The target is a HIT domain-containing protein: MPDIPLDPRLVADSYPLTELPLCQLRLMDDSRYLWLILIPRRAGVSEVFELSPEDQHQLWREAAIIGKAIKAHRDGDKLNIASLGNMVPQLHIHVIVRHQGDAAWPGPVWGQGQAEPYDKEYLAEVRERVLAIVSGIRFSD

The starting antibody Fv, numbered sequentially along each chain, is: VH: QITLKESGPTLVKPTQTLTLTCTFSGFSLPLKYEDFSWIRQPPGKALEWLALIDDNDKTLNNPSLKSRLTVTKDTSKNQVVLTMTNMDPVDTATYYCARSEKGDYFDYWGQGTLVTVSS VL: DIQMTQSPSSLSTSVGDRVTITCRASQGIVAELAWYQQKPGKAPKLLIYEASYLQSGVASRFSGSGSGTDFTFTISSLQPEDVATYFCQQYYSFPLTFGQGTKLEIK

Co-folded model of the target and the binder:
Amino acid sequence: MPDIPLDPRLVADSYPLTELPLCQLRLMDDSRYLWLILIPRRAGVSEVFELSPEDQHQLWREAAIIGKAIKAHRDGDKLNIASLGNMVPQLHIHVIVRHQGDAAWPGPVWGQGQAEPYDKEYLAEVRERVLAIVSGIRFSD
Amino acid sequence: QITLKESGPTLVKPTQTLTLTCTFSGFSLPLKYEDFSWIRQPPGKALEWLALIDDNDKTLNNPSLKSRLTVTKDTSKNQVVLTMTNMDPVDTATYYCARSEKGDYFDYWGQGTLVTVSS
Amino acid sequence: DIQMTQSPSSLSTSVGDRVTITCRASQGIVAELAWYQQKPGKAPKLLIYEASYLQSGVASRFSGSGSGTDFTFTISSLQPEDVATYFCQQYYSFPLTFGQGTKLEIK
């Protein structure tokens, strides 16, 4: 799959993790949550319905499979999956593990306090764990 | 306009302790995500990352040199200070102060200061 | 420690030519790789971060690509002012490490 340019704001606010069959997987730089984003490698796409039917299916499959795995890993109470894009129009899907009593509970994570950047040691731990989880998953089909 | 400038001795004898100061300016307050690193380059050789200090004053040292290095920051003086003990002629290099914001790549560098270690 | 190996170590080519420099990491670094330009007697200048994103103010003839262990830096049409040493840096894990550099000359 050829690389596509990412909006500089997505790059600035997250760390790269790996490439999935359709999406680039990234970790949002807010250690209050295990918060991933999936960015389909399709140029010029801002809305889900601009993807082909096959790509829409694949996007949902990647989000749901990863969401299930990270929710289980963190023993989460809920998974939030969202597409916003009011500030950054490039299509990106948020996948966030939620716990009762987390910083924003029961509200959405947007607009609640300030992001707490990862410290370098904890970041390395989280990245290694997510990569291990992803390496055991089949996303195609 | 963000600037960084290294200052300190240009000649040090073997076994002595080197102290270098990086004076920084032009940063928006309060400082957030401002990591400062010390990086050196022996003449004609590759750059070597030495240490960093983050916006919470937490430090990381290159393991190959860790017991020799101390980095401190005084935000009231806009200074980051490197102390390196037991200098040896192989430590002769240009020493740079550099800034990284979120990722650990360096978008601003000082001009560098050549430190020669010789009898 | 992650070792960064560049190829070639030096390169001489003509104005207007396409220049390609490669960087190989001793283990996977995802895309956390930067490229720098360093002219004699000067501090390094950041050109590219996260393997492929141009730093603000950097000419569009510079580009980067790659992920994992193999990375490529390209100058699409060499200009006289591009004479410098170019090197990569990984920032996936500490200690941060740099490639040994590629010296680029004209002619």

Every structure and outcome here comes from computation, not from measurement.

## Mutant 1

Light Y92 rests against target R127. Would Y92R hurt the binder's predicted grip?

Prediction: No, binding should hold about steady, and the starting design remains the incumbent. The arginine cannot be placed reliably, so contacts offer no explanation.

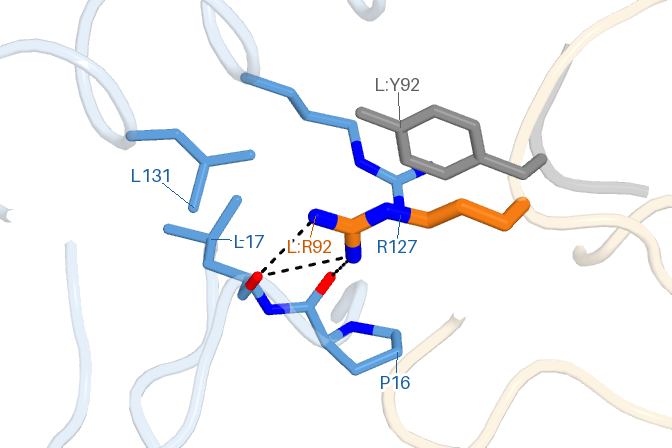
Light Y92R near target P16, L17, R127 and L131, with the old side chain gray, the new one orange and target residues blue. Dashes in these pictures mark polar contacts in a single prediction; some don't hold up in repeat predictions, and the text doesn't count them.

## Mutant 2

Heavy L60 only grazes target K120. In which direction, if any, does L60Y move modelled binding?

Prediction: Sharply upward, and this mutant becomes the incumbent. Tyrosine lies against K120, probably because its larger ring reaches the lysine's hydrocarbon stem better than leucine does.

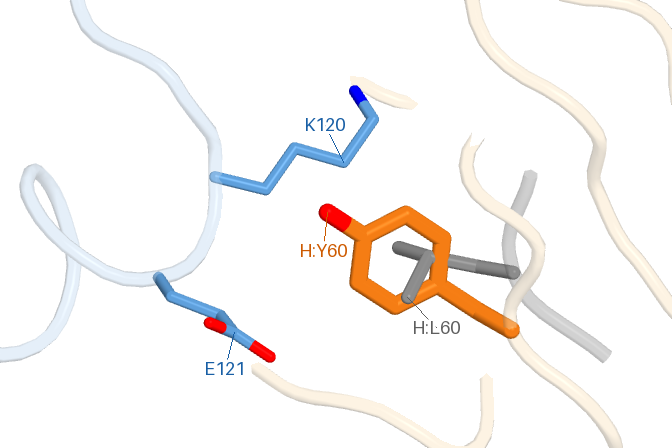
Heavy L60Y with target K120 and E121.

## Mutant 3

Heavy Y60 contacts target K120, while light V30 contacts target P16 and L17. Would ordering heavy Y60R/light V30I give a better predicted binder?

Prediction: No, a roughly equivalent one, so neither replacement is kept. Arginine touches K120 and forms a salt bridge with target E121, while isoleucine retains valine's partners. Both may be neutral, or their effects may cancel.

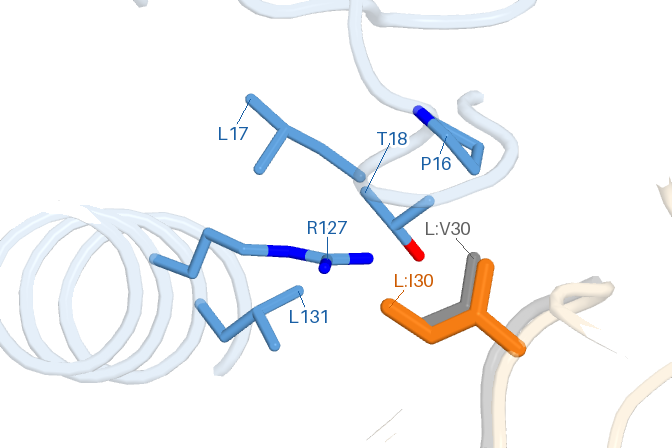
Light V30I among target P16, L17, T18, R127 and L131.

## Mutant 4

Heavy Y33 sits against target P117. Is the target expected to be bound less tightly after Y33F?

Prediction: Yes, less tightly, and the incumbent stays. Phenylalanine still meets P117, so the contacts do not explain the decline. The missing hydroxyl suggests that a polar tip is useful here.

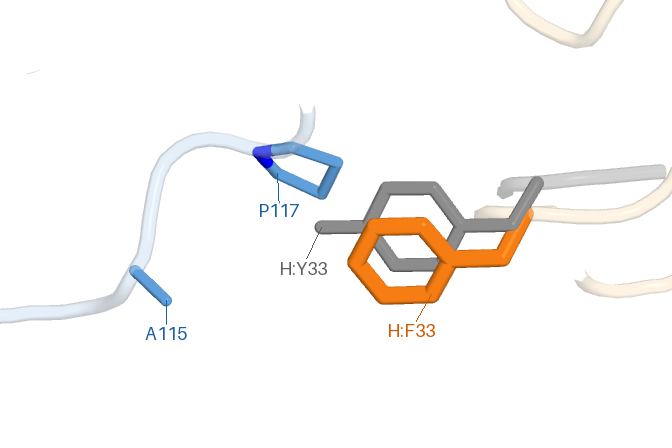
Heavy Y33F beside target A115 and P117.

## Mutant 5

Heavy D55 and N56, in CDR-H2, have no lasting contact with the target. If we introduce D55Y/N56R, should we expect improvement?

Prediction: Yes, improvement is expected, and both replacements are carried forward. Arginine hydrogen-bonds to the backbone of target Y118, while tyrosine brushes target P117. The new bond is a plausible cause, but this mutant cannot separate the two contributions.

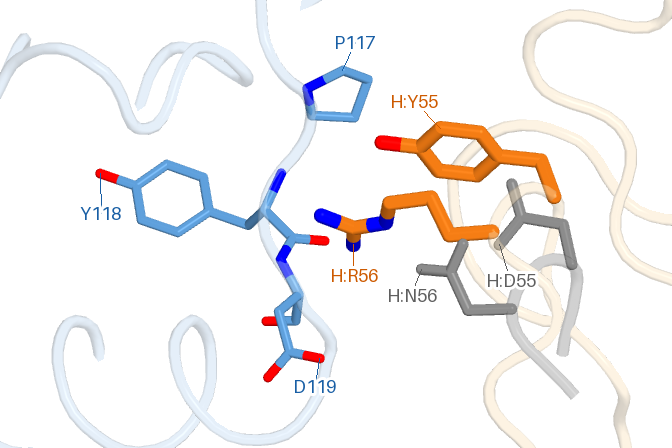
Heavy D55Y/N56R with target P117, Y118 and D119.

## Mutant 6

Heavy D35 forms a salt bridge with target K120. After D35K, does predicted binding go down?

Prediction: No, it stays about level, and the incumbent keeps D35. The new lysine finds no stable partner, and heavy L52 also loses K120. However, light Y91 gains a backbone hydrogen bond to K120 and light E50 meets target V11, which may compensate.

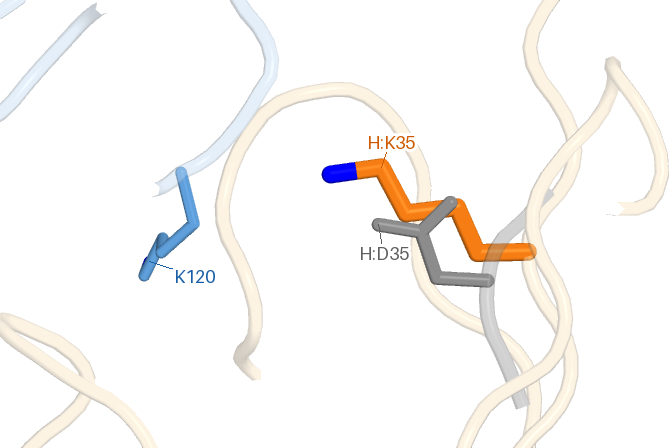
Heavy D35K with target K120.

## Mutant 7

Heavy K102, in CDR-H3, touches target A12, S14, Y15 and D29 and hydrogen-bonds to the S14 backbone. Would K102M hurt the modelled grip?

Prediction: Yes, it would weaken binding greatly, so K102 stays. Methionine touches the same residues plus target D13, but loses the hydrogen bond. Packing apparently cannot substitute for a charged hydrogen-bond donor near acidic D29.

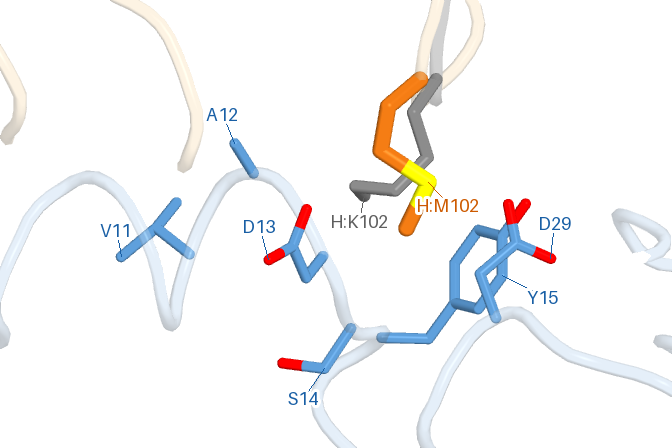
Heavy K102M among target V11, A12, D13, S14, Y15 and D29.

## Mutant 8

Heavy R56 hydrogen-bonds to the backbone of target Y118. Which way, if at all, does computed binding move with R56L?

Prediction: Downward, leaving the incumbent in place. Leucine makes no persistent contact, and its side chain cannot donate a hydrogen bond. This suggests that R56 contributes to the gain in mutant 5.

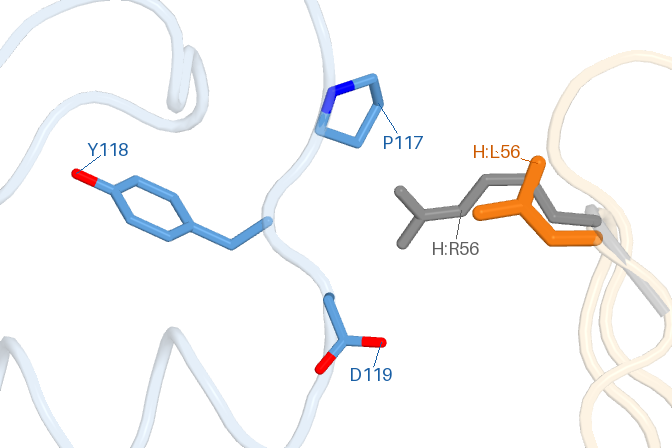
Heavy R56L near target P117, Y118 and D119.

## Mutant 9

Light Y49, a framework residue, leans on target V11. Would ordering Y49R give a better predicted binder than the incumbent?

Prediction: No, a worse one, so Y49 stays. Arginine only skims target P8 and V11, and the binder shifts. Despite new backbone hydrogen bonds to target K120, the salt bridges from heavy D35 to K120 and heavy K58 to target D119 disappear. The aromatic ring probably suits nonpolar V11 better and helps hold the orientation.

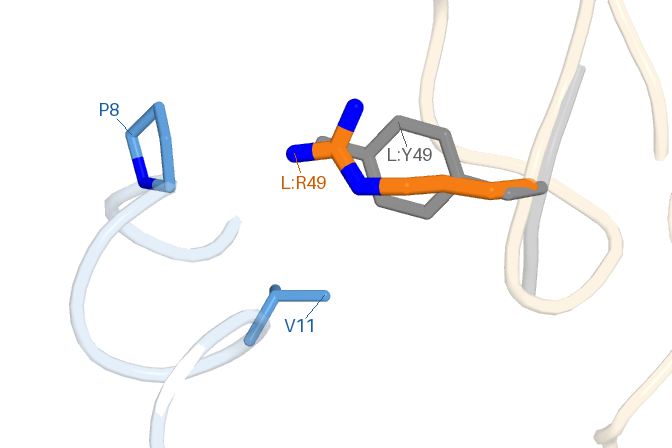
Light Y49R beside target P8 and V11.

## Mutant 10

Light E32 touches target P16 and forms a salt bridge with target R127. Is the target expected to be held less tightly after E32L?

Prediction: No, more tightly, making this the incumbent. Leucine gives up the bridge but keeps P16. Light Y92 gains a backbone hydrogen bond to R127, and heavy R56 bonds to the backbone of target P117. A nonpolar neighbour likely suits the proline ring, and the added bonds may help.

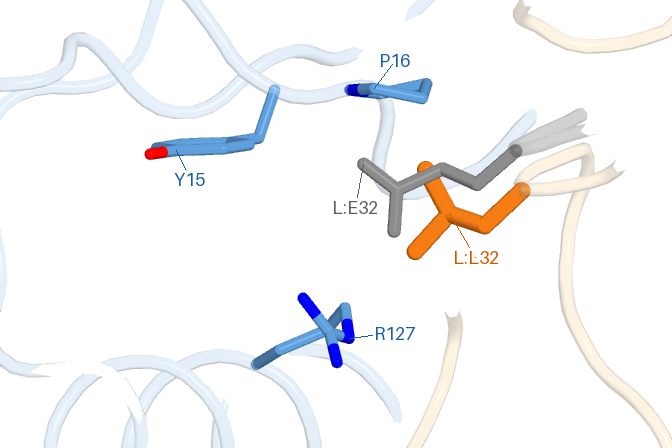
Light E32L with target Y15, P16 and R127.

## Mutant 11

Heavy R56 now hydrogen-bonds to the backbone of target P117. Should we expect R56S to improve the binder?

Prediction: No, expect a decline, so R56 remains. Serine has no consistent target contact, and heavy Y60 loses a hydrogen bond to target D119. Together with the leucine result, this suggests that the position needs both reach and a donor.

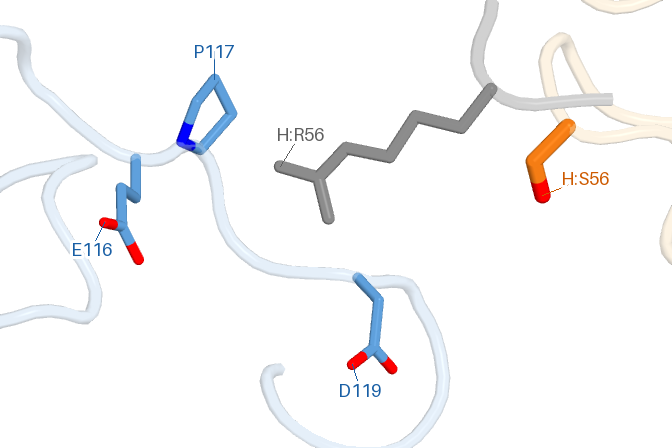
Heavy R56S near target E116, P117 and D119.

## Mutant 12

In the incumbent, heavy K102 lies against target D29 and forms a salt bridge with it. Does predicted binding fall after K102Y?

Prediction: Yes, it falls steeply, and the replacement is dropped. No dependable pose emerges, so the loss of charge pairing is only an inferred cause.

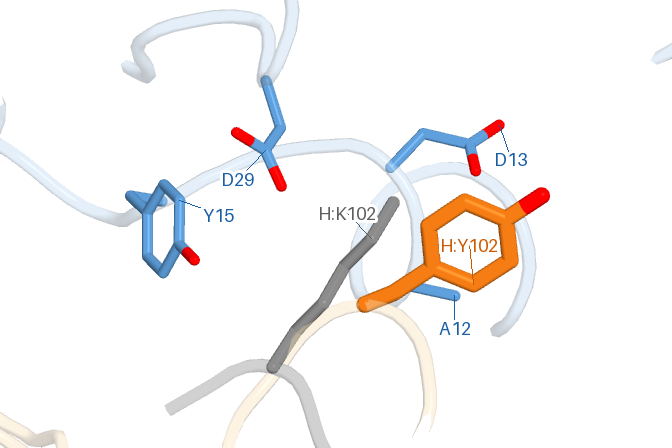
Heavy K102Y with target A12, D13, Y15 and D29.

## Mutant 13

Heavy K102 still pairs with target D29. Would K102L loosen the predicted grip?

Prediction: Yes, severely, and the incumbent stands. The pose is again uncertain. Methionine, tyrosine and leucine differ in shape but all lack a positive charge, which points to lysine's amine as the important feature.

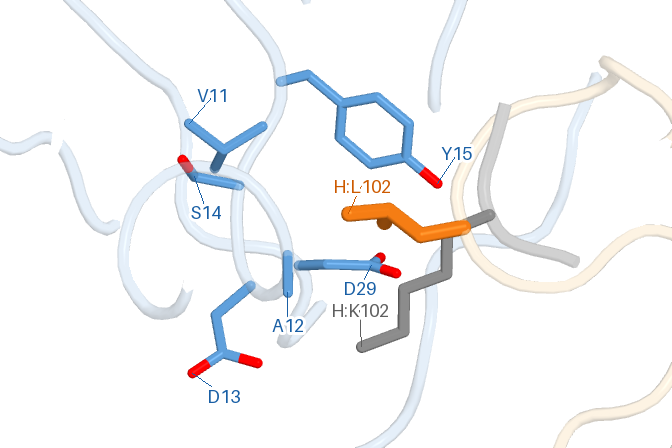
Heavy K102L among target V11, A12, D13, S14, Y15 and D29.

## Mutant 14

Heavy Y33, in CDR-H1, rests on target P117. What is the direction of any change in modelled binding with Y33R?

Prediction: Upward, and the replacement is kept. Arginine retains P117, hydrogen-bonds to target Y15 and forms a salt bridge with target D29. Heavy K102 trades its packing against D29 for a bond to the target S14 backbone. Arginine seems to supply both packing and the polar tip that phenylalanine lacks.

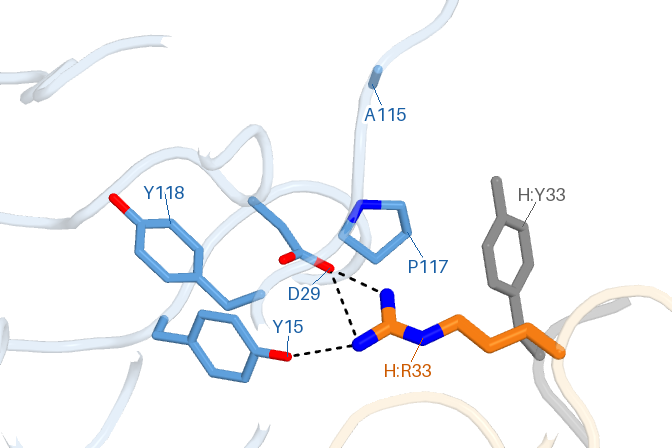
Heavy Y33R with target Y15, D29, A115, P117 and Y118.

## The final design

Mutant 14 is the best overall and is predicted to bind far better than the start, with a confidently modelled interface. It carries heavy Y33R/D55Y/N56R/L60Y and light E32L.

Its sequence is: VH: QITLKESGPTLVKPTQTLTLTCTFSGFSLPLKREDFSWIRQPPGKALEWLALIDYRDKTYNNPSLKSRLTVTKDTSKNQVVLTMTNMDPVDTATYYCARSEKGDYFDYWGQGTLVTVSS VL: DIQMTQSPSSLSTSVGDRVTITCRASQGIVALLAWYQQKPGKAPKLLIYEASYLQSGVASRFSGSGSGTDFTFTISSLQPEDVATYFCQQYYSFPLTFGQGTKLEIK

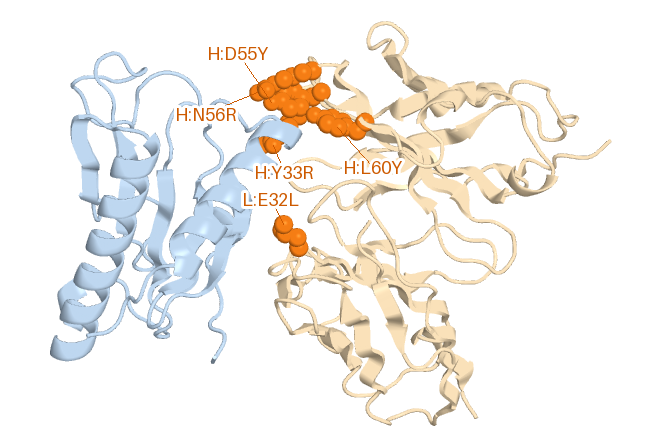
The whole final complex, with the target pale blue, the binder pale orange and side chains that differ from the start as orange spheres.

## What this target wants

The predictions favor positive, hydrogen-bonding side chains around target S14, Y15 and D29: above all lysine at heavy 102, joined by arginine at heavy 33. Along target P117 to E121, they favor a long donor at heavy 56 to reach the backbone and a large side chain such as tyrosine at heavy 60 to cover K120. Salt bridges from heavy D35, K58 and D104 line the same stretch, although D35 appears replaceable.

On the light chain, they favor nonpolar packing, with leucine at 32 against target P16 and tyrosine retained at 49 near target V11. They argue against uncharged replacements at heavy 102, short or nonpolar ones at heavy 56, phenylalanine at heavy 33 and arginine at light 49.